The target is the 5'-deoxynucleotidase from a Nitrosopumilales archaeon.

Target sequence: MILNFFQRVIELKTVPRQGWKNKLRLNDVESVAEHTYSTAILSMIFSDLHGFDTEKIIKMALIHDLAESVIGDLTPNQIPKNKKNKLENATMKQILKNLPKKISNDYYHIWDEYQKKSSDESILLHEIDKLEMALQAKFYQDQGISKKDLRSFFATADAQITNKHLRQLFRSFLE

Starting binder, a 75-residue minibinder: NSDDDDELDARARRRIRRRLRRRLKREFPAAFASGRLDRAMELALGAVFEAFPGEPDNEWREQLAERIARRLLAR

Predicted complex (target, then binder):
Amino acid sequence: MILNFFQRVIELKTVPRQGWKNKLRLNDVESVAEHTYSTAILSMIFSDLHGFDTEKIIKMALIHDLAESVIGDLTPNQIPKNKKNKLENATMKQILKNLPKKISNDYYHIWDEYQKKSSDESILLHEIDKLEMALQAKFYQDQGISKKDLRSFFATADAQITNKHLRQLFRSFLE
Amino acid sequence: NSDDDDELDARARRRIRRRLRRRLKREFPAAFASGRLDRAMELALGAVFEAFPGEPDNEWREQLAERIARRLLAR
């Protein structure tokens, strides 16, 4: 049972971030697991600096995309958003059932909080997710990917980041 | 009525499992021999039927389950 959970974790390393693959002609785009690592580090640092629940937001970041190890990174053309959310919730329940009941329930509540944006930590993590995407886009720009091909990623982050500390960092690397 | 809907879903799931297993076994014979095919199908069917109980479009549920299962097998 618990081995099945860790198999999903390892398999997340094989899931490409589909947005990069769709828009960029890169042979080797970051995986969802690599995105998760960066997001967790950013979350840890900003949480410690600004008085959030760091243990909770790290757990939230580490598991927030784990359903993609099963269902992949489905695009809006493949499934409507409301149906995608239901599928992610069902898949996360299935994955977490491989853990002992106390841990499984705790992690599902953290996942549910993330999906509903029902806490300051979940709101912060949704914005950090976009900040991480923008930082990764900057990395690709520095490798020679055109700013034109990356514009939509920067525009999305600009539209969705409202926390003043996150915006300050975001603006600092756009220059 | 919910008992009847649960029985209809159980019949649909068994029917879809049988069709998918037949198609996927032909395409992924090594995964079938190792048990990986059956594990991938049960993950896919479990996710789809828990997410969309009572869905009248069983062709849609089957296509979604197949997409997920094929993704798991392509690893």

The structures and binding effects described here are all computed; none has been measured.

Take the starting design as the first incumbent. What does the mutant A47→I/L64→F do, with one mutation in the binder's helix 3 and the other in helix 4?

Prediction: It is predicted to strengthen binding, and becomes the incumbent. A47 offers target Q94 only a backbone hydrogen bond; I47 instead packs its side chain against L87, T91 and Q94. At 64, leucine touches L87, while phenylalanine reaches I79 as well. E50 gains a salt bridge with K93, though I68 loses V70 and L87. The likely reason is that larger greasy side chains cover more of this surface.

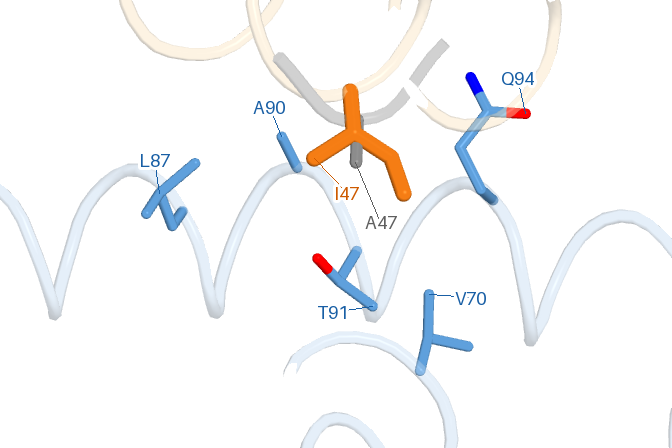
A47→I on the binder, old side chain gray and new one orange, with target residues V70, L87, A90, T91 and Q94 in blue. The close-ups each come from a single predicted structure, whose polar contacts are dashed; some don't hold up in repeat predictions, and the text doesn't count them.

Can helix 3 take the mutations I47→S and A51→R, with W60→F added in helix 4?

Prediction: This mutant is predicted to weaken binding severely, so the incumbent stays. The model finds no placement it trusts, leaving no new contacts to read. In the incumbent, I47 covers L87, T91 and Q94, A51 lies against K86 and L87, and W60 against K83. One plausible problem is the positive charge that R51 brings close to K86.

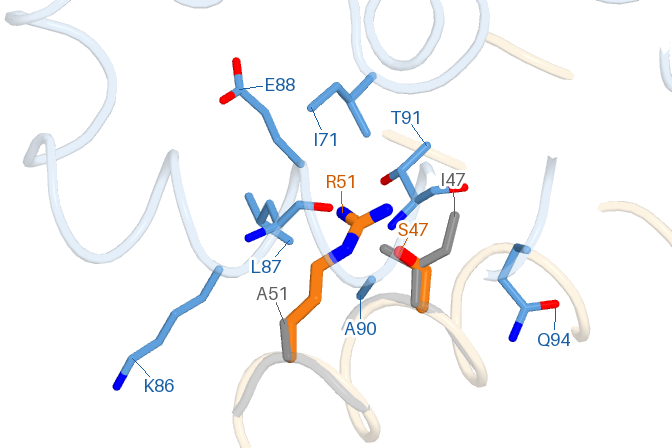
A51→R and I47→S laid onto the earlier design's pose, with target residues I71, K86, L87, E88, A90, T91 and Q94.

What if I47→A, F64→R and R75→K are combined, the last in the loop at the binder's end?

Prediction: Binding is predicted to weaken, and the incumbent is kept. A47 makes only slight contact where I47 packed. R64 gives up I79, keeps L87, and its side chain hydrogen-bonds to the backbone of Q78. K75 keeps the salt bridge with E11 but not R75's hydrogen bond to the backbone of S69. I68 regains V70 and L87, which does not make up the difference. Lost greasy contact at 47 and 64 may be the cause.

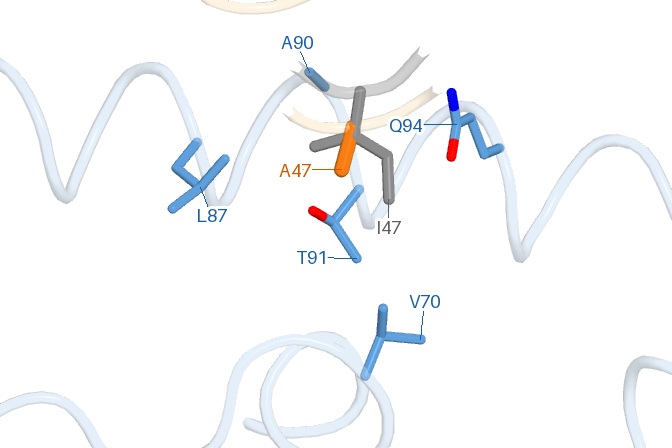
I47→A beside target residues V70, L87, A90, T91 and Q94.

How does the incumbent respond to E50→I and F52→L in helix 3, together with R75→E in the end loop?

Prediction: The mutant is predicted to weaken binding by a wide margin and is dropped. No reliable pose emerges. What is at stake is clear from the incumbent: E50 pairs with K93, F52 packs against K83, K86 and L87, and R75 forms a salt bridge with E11. An acid at 75 would probably repel E11, though the three mutations cannot be separated.

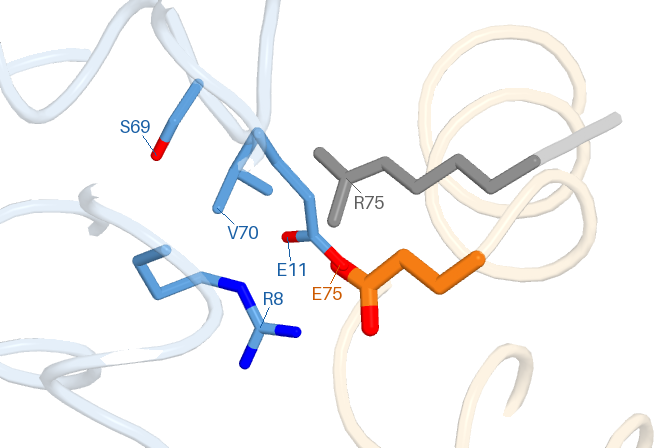
R75→E laid onto the earlier design's pose, near target residues R8, E11, S69 and V70.

Do G46→A in helix 3, P53→A in the following loop and Q63→R in helix 4 matter?

Prediction: Together they are predicted to strengthen binding, and all three are carried forward in a new incumbent. None of the original residues holds a steady contact with the target. Afterwards A46 lightly touches Q94, R63 lightly touches Q78, and A53 still touches nothing. Elsewhere, E55 gains a salt bridge with K83 and W60 reaches P80, while F52 loses K86. These modest shifts do not show which mutation helps.

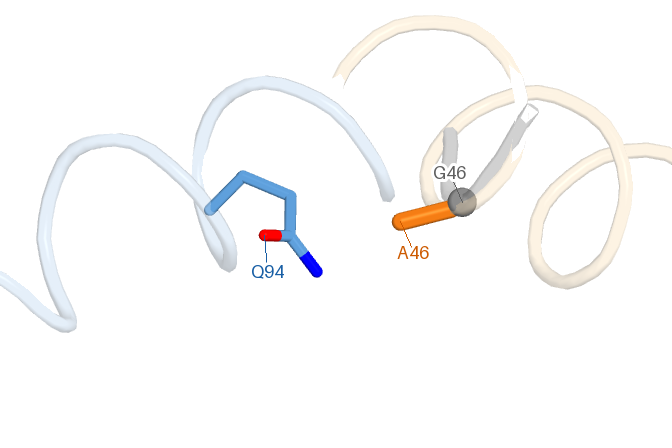
G46→A and the nearby target residue Q94.

Would leucine serve as well as isoleucine at 47 if I68 in helix 4 also becomes lysine?

Prediction: The mutant I47→L/I68→K is predicted to weaken binding drastically, so the incumbent remains. The model cannot settle on a pose. I47 had been packed against T91 and Q94, and I68 against I71. Lysine's charge is probably a poor match for greasy I71, but leucine's share of the loss is unknown.

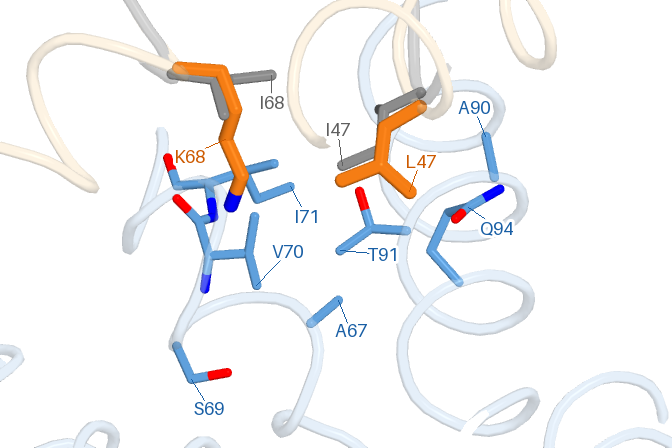
I47→L and I68→K laid onto the earlier design's pose, with target residues A67, S69, V70, I71, A90, T91 and Q94.

What follows from V48→M in helix 3, E55→R in the loop and L72→R in helix 4?

Prediction: A large loss; the mutant is predicted to weaken binding, and the incumbent holds. Again there is no dependable pose. Before the change, V48 only grazes L87, L72 has no lasting contact, and E55 forms salt bridges with K83 and K86. Reversing the charge at 55 likely turns that attraction into repulsion.

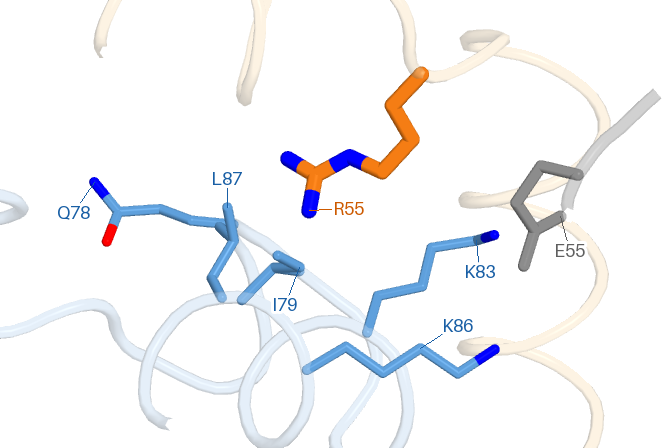
E55→R laid onto the earlier design's pose, with target residues Q78, I79, K83, K86 and L87.

Could the incumbent gain from L43→N and I47→Y in helix 3, plus W60→D in helix 4?

Prediction: No; this mutant is predicted to weaken binding greatly and is set aside. Some contacts do improve: Y47 adds V70 to T91 and Q94, and D60 forms a salt bridge with K83, as does D57. But N43 loses Q94, position 60 loses P80, A51 loses K86, E55 loses its K83 salt bridge and F64 loses L87. The new charge pairing perhaps cannot replace the tryptophan's broad aromatic surface.

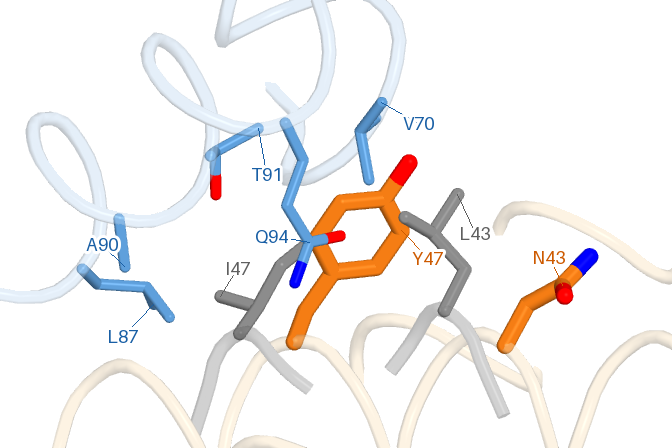
I47→Y and L43→N beside target residues V70, L87, A90, T91 and Q94.

Suppose three greasy residues are simply trimmed: I47→A, F64→L and I68→V. Is the interface tolerant?

Prediction: It seems not. Binding is predicted to weaken severely, and the incumbent stands. A47 leaves only faint contacts, L64 keeps I79 and L87 but drops L74, and V68 keeps I71 while adding V70. F52 regains K86, yet the E55 salt bridge with K83, W60's contact with P80 and R67's with L74 all disappear. Smaller side chains probably leave the greasy surface less well covered.

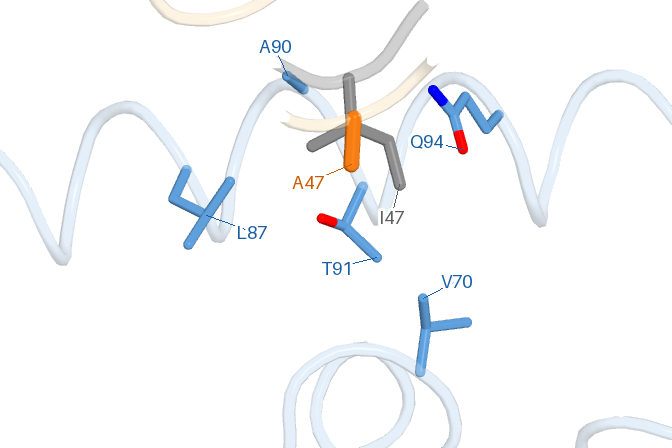
I47→A in this mutant, with target residues V70, L87, A90, T91 and Q94.

And in the opposite direction, what does bulk do at A51→W, alongside V48→K in the same helix and R75→H in the end loop?

Prediction: The mutant is predicted to weaken binding very strongly, leaving the incumbent in place. Its pose is too uncertain to interpret. A51 normally sits snugly on K86 and L87, V48 brushes L87, and R75 holds E11 and the backbone of S69. Tryptophan may be too large for the space alanine fills, though the other mutations could also contribute.

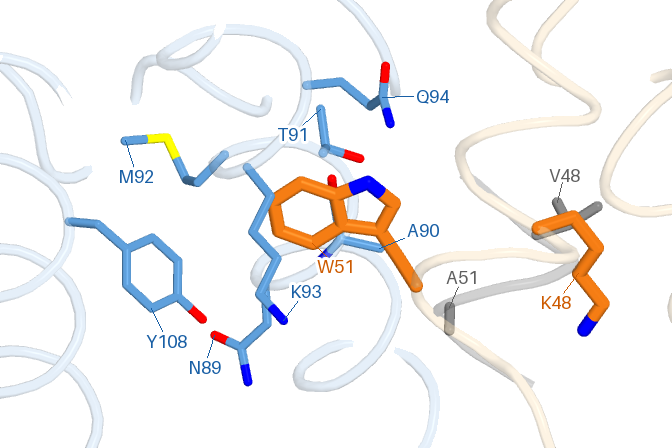
A51→W and V48→K laid onto the earlier design's pose, with target residues N89, A90, T91, M92, K93, Q94 and Y108.

How do L43→K in helix 3 and F64→H/L72→F in helix 4 fare?

Prediction: They are predicted to weaken binding, and the incumbent is retained. K43 swaps side-chain packing on Q94 for a backbone hydrogen bond to it, and brings its positive charge near R8. H64 loses L74 and only skims I79 and L87. There are gains, with F72 packing on V70 and the R67 side chain hydrogen-bonding to the backbone of I71. Histidine's greater polarity may suit the greasy site at 64 poorly.

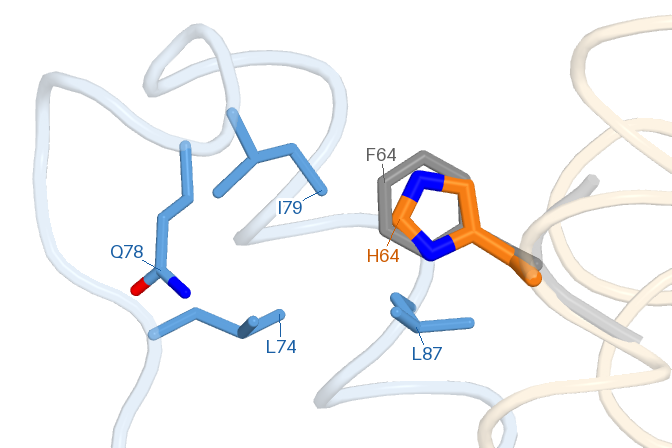
F64→H among target residues L74, Q78, I79 and L87.

What becomes of the incumbent with I47→T and F52→P in helix 3 and R67→A in helix 4?

Prediction: Binding is predicted to weaken dramatically; nothing is carried forward. The model offers no trustworthy arrangement. The residues replaced had covered T91 and Q94 (I47), K83 and L87 (F52), and L74 (R67). Losing the aromatic ring at 52 is one likely cost among several.

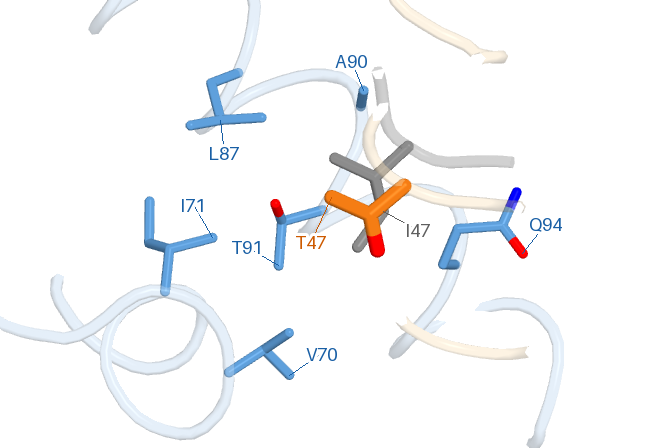
I47→T and target residues V70, I71, L87, A90, T91 and Q94.

Is charge needed at the binder's end? Consider R75→L, joined by A51→T in helix 3 and R67→E in helix 4.

Prediction: The mutant is predicted to weaken binding, so the incumbent stays. L75 loses the salt bridge with E11 and the hydrogen bond to the backbone of S69, keeping only light touches on E11, T14 and S69. T51 still packs against K86 and L87, but E67 loses L74. F52 and F64 both lose L87, and W60 loses K83. An uncharged residue at 75 cannot pair with E11, which probably contributes.

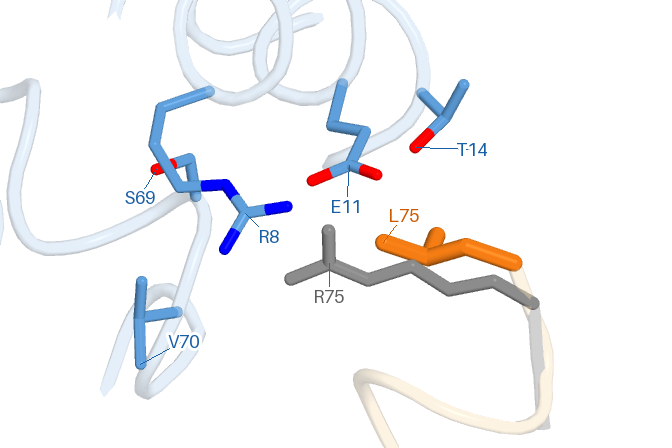
R75→L near target residues R8, E11, T14, S69 and V70.

Would longer side chains help in helix 3, as in the mutant A46→L/A51→K?

Prediction: They are predicted to weaken binding heavily, and the incumbent is unchanged. No pose can be relied on. A46 makes only a light contact with Q94, whereas A51 is packed against K86 and L87. A lysine at 51 would likely be repelled by K86, but L46 could be at fault too.

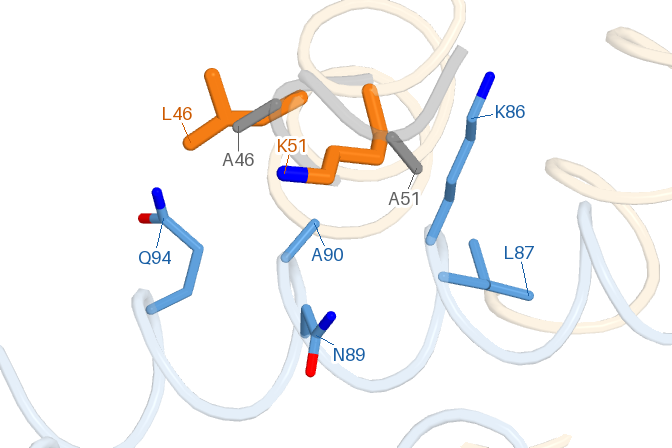
A51→K and A46→L laid out beside target residues K86, L87, N89, A90 and Q94.

What do the gentler mutations F52→Y and I68→V do when R75→N accompanies them?

Prediction: The trio is predicted to weaken binding; the incumbent survives. Y52 looks favorable, keeping K83 and L87, adding K86 and hydrogen-bonding through its side chain to the backbone of K83. V68 still packs on I71. N75, however, loses E11 and S69 and merely grazes T14. The missing positive charge at 75 is the clearest candidate, though not an isolated one.

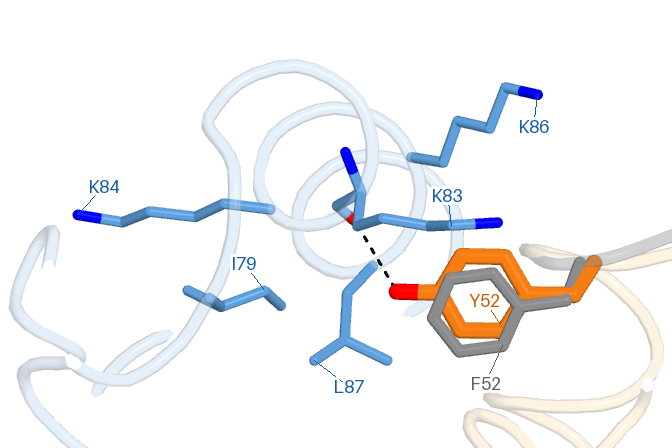
F52→Y with target residues I79, K83, K84, K86 and L87.

Can I47→L succeed when paired with F64→E and I68→G in helix 4?

Prediction: This mutant is predicted to weaken binding profoundly and is not kept. L47 retains both T91 and Q94, so the visible damage lies elsewhere: E64 has only slight contacts with Q78, I79 and L87, and G68 has none that last. E50 loses its salt bridge with K93 and W60 loses P80, while F52 regains K86. A charged residue and a missing side chain probably cover greasy surface poorly.

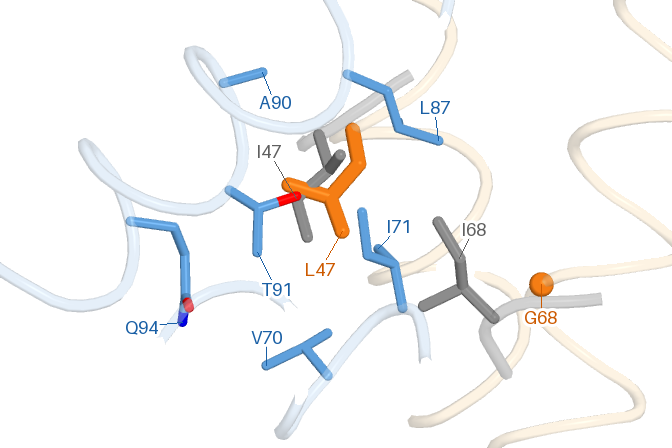
I47→L and I68→G beside target residues V70, I71, L87, A90, T91 and Q94.

How does the incumbent take D4→E in helix 1, F64→H in helix 4 and R75→Q in the end loop?

Prediction: Poorly: binding is predicted to weaken by a large amount, and the incumbent remains. Position 4 has no steady contact before or after. H64 loses L74 and I79, with just a trace of L87 left. Q75 still packs on E11 but lacks the salt bridge and the hydrogen bond to the backbone of S69. Loss of charge at 75 may matter, as may the more polar ring at 64.

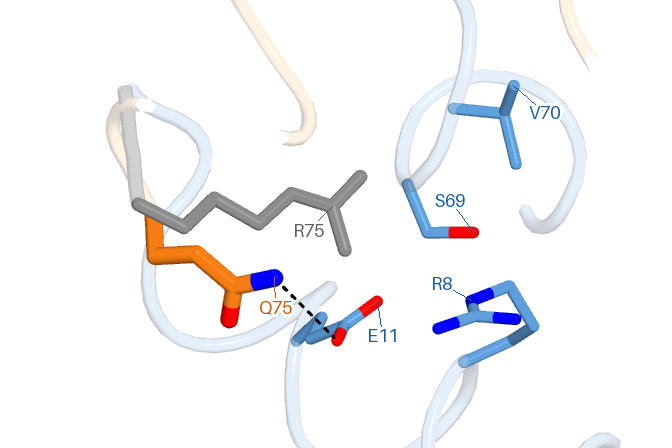
R75→Q near target residues R8, E11, S69 and V70.

Finally, what about A30→E in helix 2, E42→D in helix 3 and E66→L in helix 4?

Prediction: The mutant is predicted to strengthen binding, and its three mutations join the incumbent. None of these positions has a steady contact with the target, before or after, so the contacts do not explain the gain or assign it to one mutation.

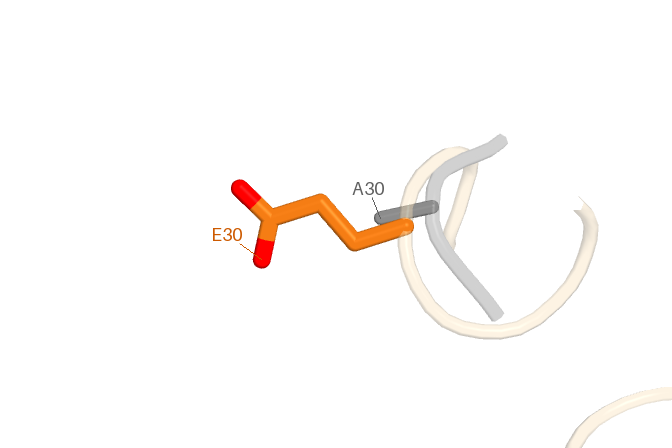
A30→E on the binder, with no target residue close enough to be drawn.

This last incumbent is the overall best, and is predicted to bind far better than the starting design: NSDDDDELDARARRRIRRRLRRRLKREFPEAFASGRLDRAMDLALAIVFEAFAGEPDNEWRERFALRIARRLLAR

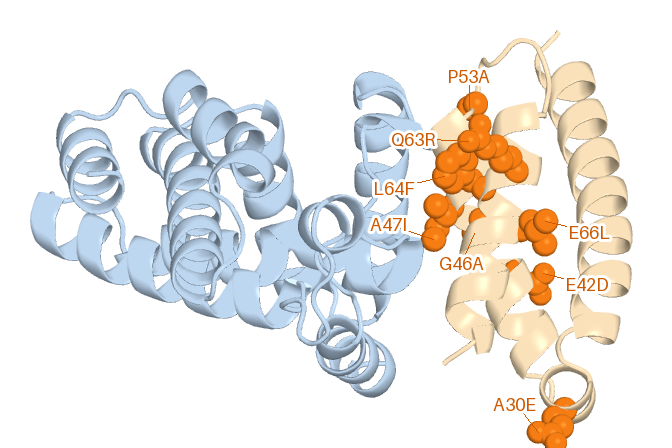
The whole final complex, target pale blue and binder pale orange, with side chains that differ from the start as orange spheres.

What, then, does this target want from a binder? The predictions favor greasy side chains in the middle of the interface: I47 against A90, T91 and Q94, F64 against L74, I79 and L87, and I68 against I71. Every replacement tried at these three positions belongs to a losing mutant, including leucine at 47 and valine at 68, though none was tested alone.

Around that center, aromatic F52 and W60 suit the stretch around K83, and a small residue suits position 51, beside K86 and L87. Acids at 50 and 55 match target lysines K93 and K83. At the binder's end, R75 pairs with E11; lysine, glutamate, histidine, leucine, asparagine and glutamine all appear there only in losing mutants.

The predictions advise against adding positive charge near K83 and K86, placing polar or shrunken side chains on the greasy center, or giving up the charge at 75. These remain cautious lessons, because the mutations always came in groups. Positions away from the interface deserve attention too: two groups made mostly of such mutations are predicted to help, for reasons the contacts leave open.